Q: What is the target, and where does the binder sit?

A: It is a GFA family protein from Nocardia sp. NBC_01388. The binder, a nanobody, sits against a mixed surface of loops, strands and short helices. All structures and binding effects here are computed predictions, plausible but not measured.

Q: The target sequence is: MDGKFLSSVLGAQQLRSQVDGGCLCGNIRFSATGAPDFPHLCSCEHCQRLSGAPVMSWVSFPSEGFEWTGPGGEPTWFETFPQICRGFCPSCGSTMASKGDEEGLVGVTMMSLDDHTSLVPERQSFRPNAVPWLPIVGAQD

The starting nanobody is: QVQLVESGGGLVQAGGSLRLSCAASGSIFEIAERGWYRQAPGKQRELVAAIYYGDKTTYADSVKGRFTLSRDNAKNTVYLQMNSLKPEDTAVYYCNVEFIRSYWGQGTQVTVSS

Folding the sequences together gives this model.
């Protein structure tokens, strides 16, 4: 029953309302009470170089209701493009967040979520920069 | 919110040319991908051409050498110059802006008659 990306989104909209996540080592953690927004893959150069992977997976949450909860507070922010930052854990190196790319939203990597199994990427962005040896996930065929 | 308006579609004979325009309202980050997709009846929507920061462009193999994507940042507009049109280019053409979210125009019909 995998058309259930929508069920996953609807569940969050039904006030089951907090998701949690964090880096590999637990130093940086977060909670979010808003609905997850736009699960997607990205193959831009920044995502590739920062992760060492051909794609990164992302989902956003409203900044309202988003909170850094771990002993390390907020991740360390690196500006990758004017006003756009990527957040990483300085203890373990996990790249896990983005900010500044959309007003009112905080992005997290989907694999930073404690429960990411019900989110299905809607699309892959920057497809022209994708590597040719990895099929595009979620492509319309 | 970003709104996209396509123009320039129409009917043209094979071998002819059309220039599509996509004007955007609202702010678009320079790093965002902008491009054109097309969908023929009964087929999946496919990428035609895309441009992103540093003016890097990508074209579908079927249009390379015939189509040219360009942009005018002052007008917040991207253009698709389509030359040497073939009947198989017949489709609805959609412009797209992609960064975190996808924004799509309503589409403009291109019909190439033999």
């Amino acid at each position: 029953m995998d058309g259930k990306f929508l069920s996953s989104v609807l569940g969050a909209q039904q006030l089951r309302s907090q998701v949690d996540g964090g880096c590999l080592c637990g130093n940086i953690r977060f909670s979010a009470t808003g609905a997850p927004d736009f699960p997607h893959l990205c193959s831009c150069e920044h995502c590739q170089r920062l992760s060492g992977a051909p794609v990164m997976s992302w989902v956003s949450f409203p900044s309202e209701g988003f909170e850094w909860t771990g002993p390390g507070g907020e991740p360390t922010w690196f500006e990758t493009f004017p006003q756009i930052c990527r957040g990483f854990c300085p203890s373990c190196g996990s790249t896990m967040a983005s900010k500044g790319d959309e007003e009112g939203l905080v992005g997290v990597t989907m694999m930073s979520l404690d429960d990411h199994t019900s989110l299905v990427p809607e699309r892959q962005s920057f497809r022209p920069n994708a590597v040719p040896w990895l099929p595009i996930v979620g492509a319309q065929d | 919110q970003v709104q996209l308006v396509e123009s320039g579609g129409g009917l043209v004979q094979a071998g002819g040319s059309l220039r599509l325009s996509c004007a955007a309202s609202g702010s678009i980050f320079e790093i965002a991908e902008r491009g054109w997709y097309r969908q023929a009846p009964g087929k999946q929507r496919e990428l035609v051409a895309a441009i992103y920061y540093g003016d890097k462009t990508t074209y579908a193999d079927s249009v390379k050498g015939r189509f040219t994507l360009s942009r005018d940042n002052a007008k917040n507009t991207v253009y698709l110059q389509m030359n040497s049109l073939k009947p198989e280019d017949t489709a609805v053409y959609y412009c797209n802006v992609e960064f975190i979210r996808s924004y799509w125009g309503q589409g403009t019909q291109v019909t190439v008659s033999s």

Numbering is sequential along each chain, and the best design so far serves as the template. Binder Glu98 in CDR3 forms a salt bridge with target Arg123. Would E98N strengthen binding?

A: No, predicted binding stays about the same, and the template stands. Asn98 hydrogen-bonds to target Arg123 and touches target Phe38, which may make up for the lost charge pair.

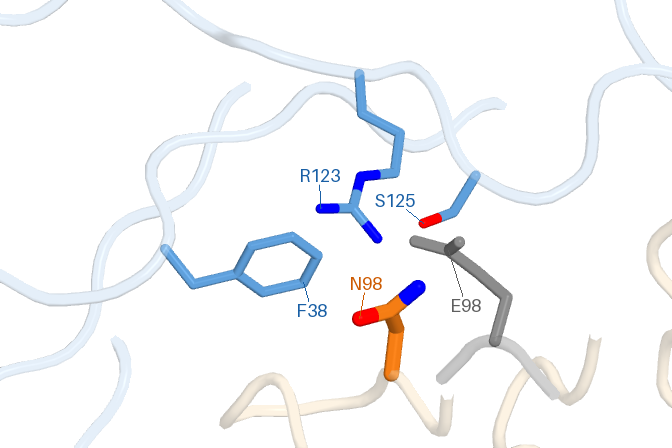
E98N with target Phe38, Arg123 and Ser125, showing the old side chain in gray, the new in orange and the target in blue. Each close-up shows one of several predicted models, with close polar atoms joined by dashes; a bond that most other predictions lack is treated as absent in the text.

Q: In the binder, CDR1's Phe29 touches target Ile84, Gly100 and Asp101, and CDR2's Tyr52 touches target Phe126. With F29P+Y52I, would the complex be more or less stable?

A: Far more stable in the prediction, so this becomes the template. Pro29 keeps only target Ile84. Ile52 meets target Phe126, Pro128 and Asn129, and binder Lys56 gains a hydrogen bond to that asparagine. A compact hydrophobic side chain may fit this patch better, though this design cannot separate the two changes.

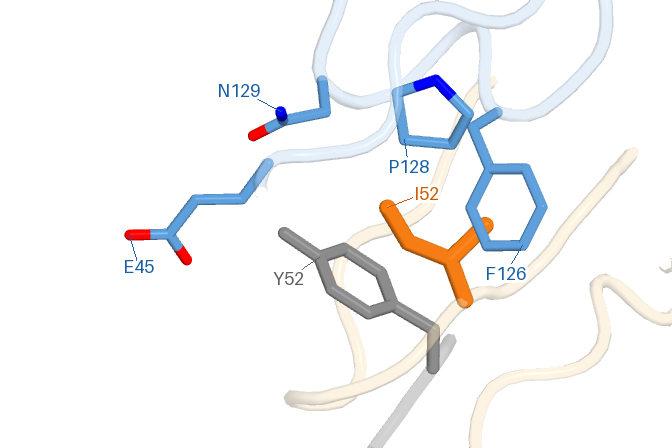
Y52I with target Phe126, Pro128 and Asn129.

Q: Binder Ile100 in CDR3 touches target Leu105, and its backbone hydrogen-bonds to target Ser60. Does I100L reduce affinity?

A: No, it raises predicted affinity and is carried forward. Leu100 keeps those contacts and adds packing and a backbone hydrogen bond with target Glu102. Moving the side chain's branch away from the backbone probably lets the loop settle better.

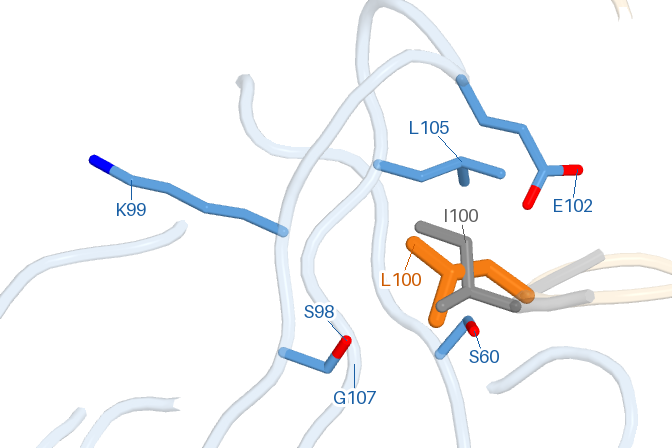
I100L with target Ser60, Glu102 and Leu105.

Q: Binder Glu30 in CDR1 rests against target Phe81, and binder Ser102 in CDR3 against target Phe38. Should E30D+S102I go into affinity maturation?

A: It is optional; modelled binding seems unaffected, and the template stays. Asp30 still reaches target Phe81, and Ile102 adds target Arg123. Losses elsewhere, including binder Glu33's hydrogen bond to the backbone of target Arg127, may offset that gain.

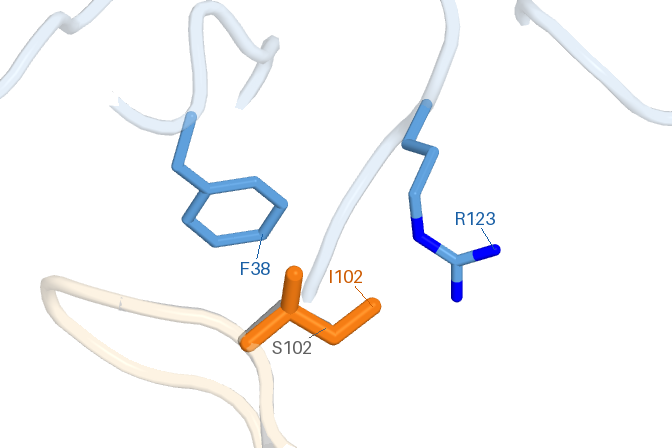
S102I with target Phe38 and Arg123.

Q: Binder Thr57 in CDR2 only grazes target Pro128. Is T57S a gain-of-affinity change?

A: No, expected affinity is essentially unchanged, so Thr57 remains. Serine is just as peripheral, suggesting that the missing methyl group contributes little.

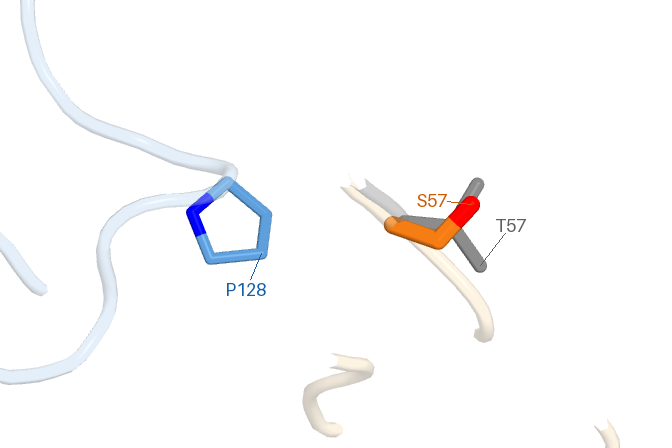
T57S with target Pro128.

Q: Binder Ile52 now lies against target Phe126 and Pro128. With I52Y, does the binder become less sticky?

A: Yes, it is predicted to be less sticky, and the template keeps Ile52. Tyrosine touches the same residues, but binder Glu33 loses packing with target Ser125 and Phe126 and its bond to the target's Arg127 backbone. The larger ring probably disturbs its neighbors. This reversal supports a role for Y52I in the earlier gain.

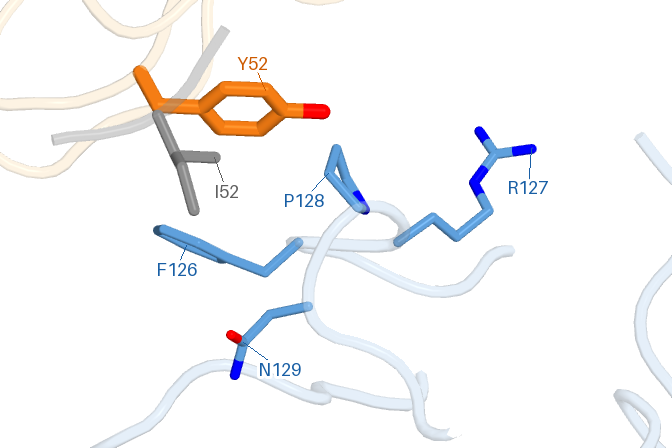
I52Y with target Phe126, Arg127, Pro128 and Asn129.

Q: Binder Arg101 in CDR3 makes a salt bridge to target Asp37, a backbone hydrogen bond to target Glu102 and contact with target Leu105. If the binder carried R101H, would binding get stronger?

A: No, computed binding is about the same, so Arg101 stays. His101 gives up those interactions but lies against target Asp37 and hydrogen-bonds to it. A polar partner for that aspartate may be enough.

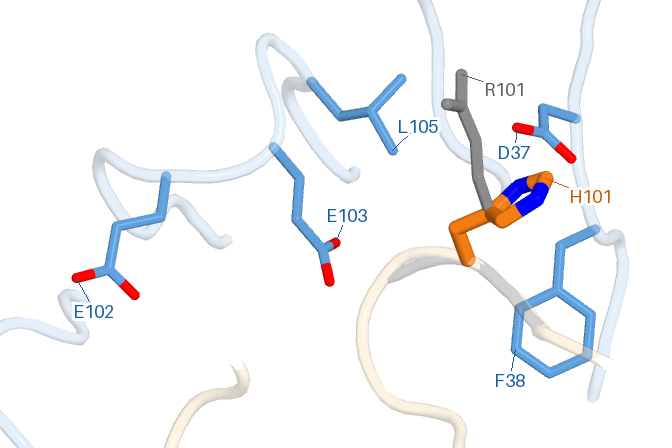
R101H with target Asp37, Glu102 and Leu105.

Q: Binder Pro29 now touches target Asp101 and Glu102, while binder Thr58 in CDR2 touches target Arg127 and Pro128. Would P29F+T58N make the complex more or less stable?

A: About equally stable as modelled, and neither change is kept. Phe29 finds no lasting contact, and Asn58 retains only target Pro128. Proline at binder position 29 therefore looks dispensable, although the changes could mask each other.

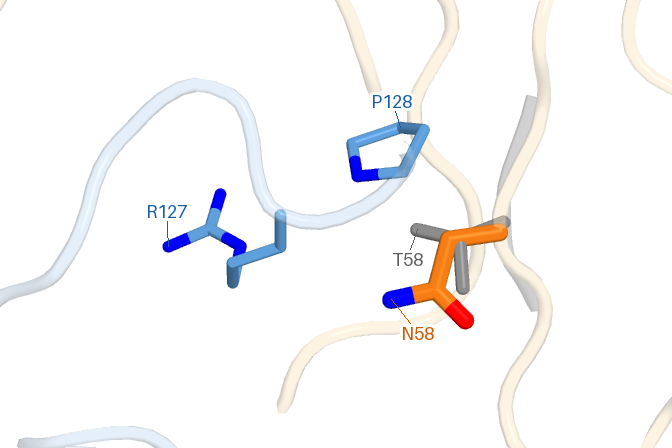
T58N with target Arg127 and Pro128.

Q: Binder Gly54 in CDR2 has no consistent contact with the target. Does G54D reduce affinity?

A: No, predicted affinity rises, and this is the new template. Asp54 makes no consistent contact either. Elsewhere, binder Ile31 gains target Ile84 and binder Tyr53 gains target Phe81, while hydrogen bonds are both made and lost. The contacts do not clearly explain the improvement.

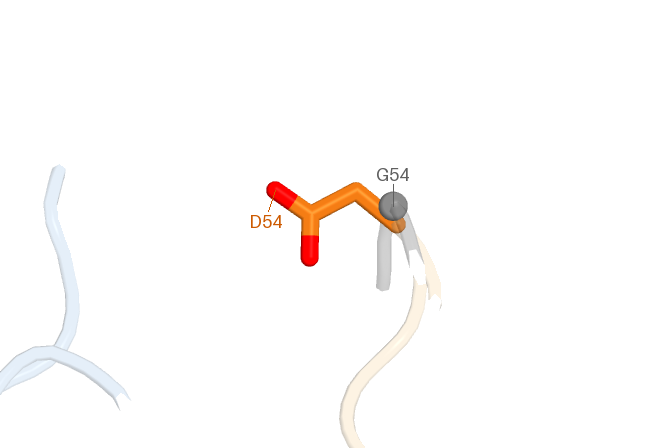
G54D, with no target residue close enough to be drawn.

Q: Binder Leu100 sits against target Leu105, with its backbone bonded to target Ser60. Should L100P go into affinity maturation?

A: No, it seems to undermine predicted binding severely, so Leu100 stays. Pro100 loses both interactions and lies against target Phe38 and His40 instead. Proline lacks an amide hydrogen and restricts the backbone, which probably disrupts this loop's hydrogen bonding and fit.

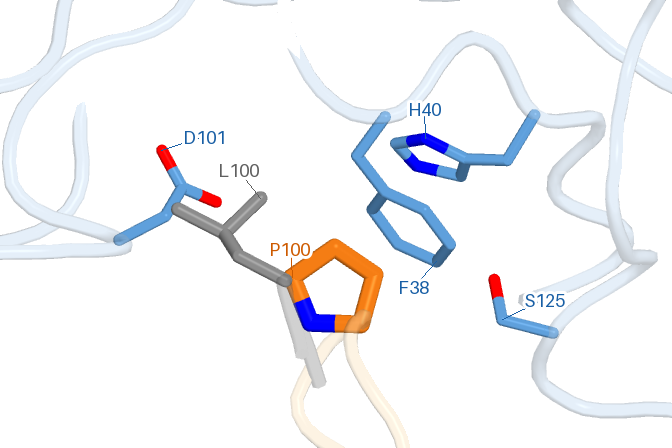
L100P with target Phe38 and His40, the old binder laid onto the new pose.

Q: Binder Ile31 in CDR1 touches target Phe81 and Ile84, and binder Thr58 still meets target Arg127 and Pro128. Is I31Y+T58Y a gain-of-affinity pair?

A: Yes, computed affinity improves, and both enter the template. Tyr31 keeps the old partners, extends to target Cys44, His46 and Phe126, and hydrogen-bonds to that histidine. Tyr58 touches the same residues as threonine did. Tyr31's ring and hydroxyl plausibly suit this partly aromatic, partly polar pocket, but either change could contribute.

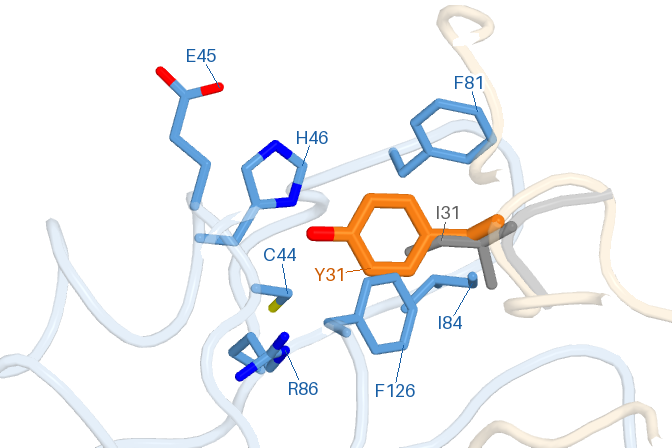
I31Y with target Cys44, His46, Phe81, Ile84 and Phe126.

Q: Binder Tyr31 occupies that pocket, and binder Arg101 pairs with target Asp37 and touches target Leu105. With Y31W+R101L, does the binder become less sticky?

A: Yes, far less sticky by prediction, and the template stands. Trp31 loses target Cys44 and His46, hydrogen bond included. Leu101 still touches target Asp37 and Leu105 but cannot form a salt bridge. Both sites lose a polar interaction, a likely cost, though the blame cannot be divided.

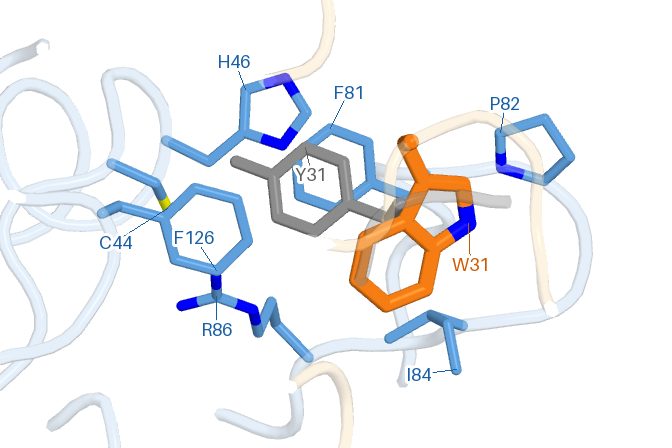
Y31W with target Cys44, His46, Phe81, Ile84 and Phe126.

Q: Binder Ser102 touches target Phe38 and hydrogen-bonds to target Arg123. Would S102A strengthen binding?

A: No, binding is expected to stay about the same, so Ser102 remains. Alanine keeps the contact with target Phe38 and drops the hydrogen bond, which apparently matters little.

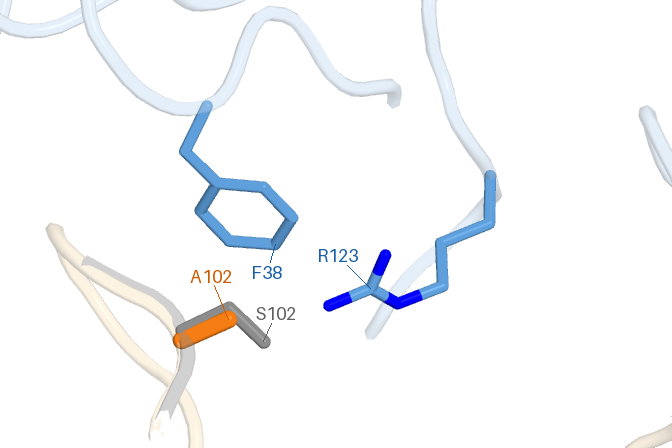
S102A with target Phe38 and Arg123.

Q: Binder Tyr53 in CDR2 leans on target Phe81. With Y53D, would the complex be more or less stable?

A: Less stable in the prediction, so Tyr53 is kept. Asp53 hardly reaches target Phe81. A short, charged side chain is probably a poor replacement for ring-to-ring contact, despite some gains elsewhere.

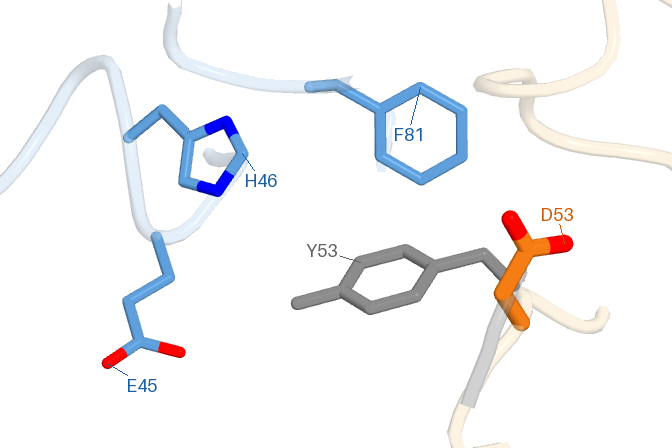
Y53D with target Glu45, His46 and Phe81.

Q: Binder Ser27 in CDR1 just brushes target Asp101. Does S27T reduce affinity?

A: No, it leaves modelled affinity about as it is, and the template is unchanged. Thr27 also sits at the rim, where an extra methyl group seems to find little to touch.

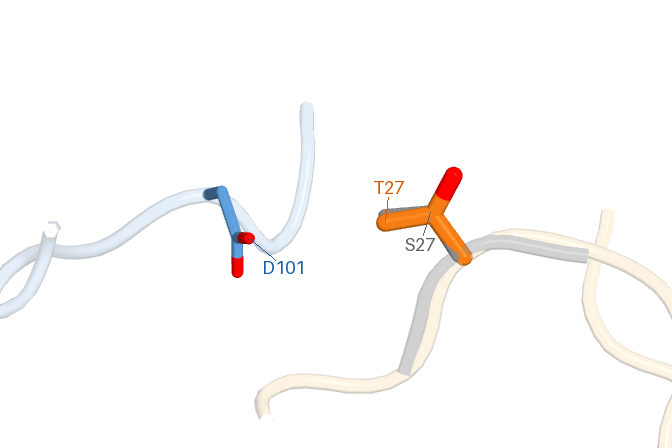
S27T with target Asp101.

Q: Which design is best overall?

A: The one carrying F29P+I31Y+Y52I+G54D+T58Y+I100L. It is predicted to bind far better than the start, with a confidently modelled interface.

Its sequence is: QVQLVESGGGLVQAGGSLRLSCAASGSIPEYAERGWYRQAPGKQRELVAAIIYDDKTYYADSVKGRFTLSRDNAKNTVYLQMNSLKPEDTAVYYCNVEFLRSYWGQGTQVTVSS

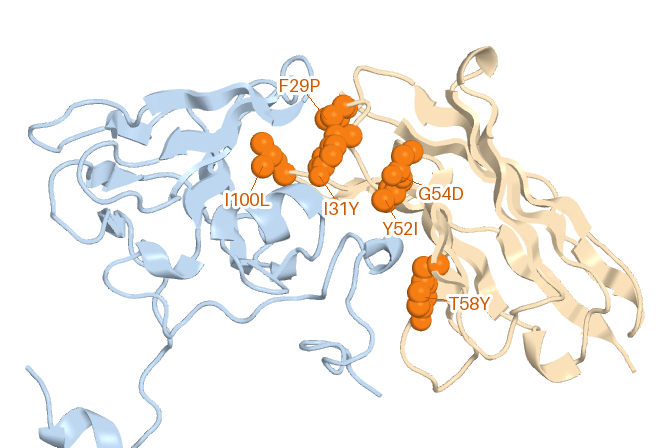
The final complex, with the target pale blue, the binder pale orange and side chains that differ from the start as orange spheres.

Q: What does this target want from a binder?

A: In CDR3, the predictions favor Leu100, lying against target Leu105 with its backbone bonded to target Ser60 and Glu102. In CDR2, they favor compact, hydrophobic Ile52 against target Phe126 and Pro128, aromatic Tyr53 against target Phe81, and Asp54 for unclear reasons. Binder Tyr31, reaching target His46, and binder Tyr58, over target Arg127 and Pro128, are favored as a pair. At binder position 101, either arginine or histidine can partner target Asp37.

The changes tried at binder positions 27, 30, 57, 98 and 102 make little predicted difference. The predictions argue against giving the binder proline at 100, tyrosine at 52, aspartate at 53, or tryptophan at 31 together with leucine at 101.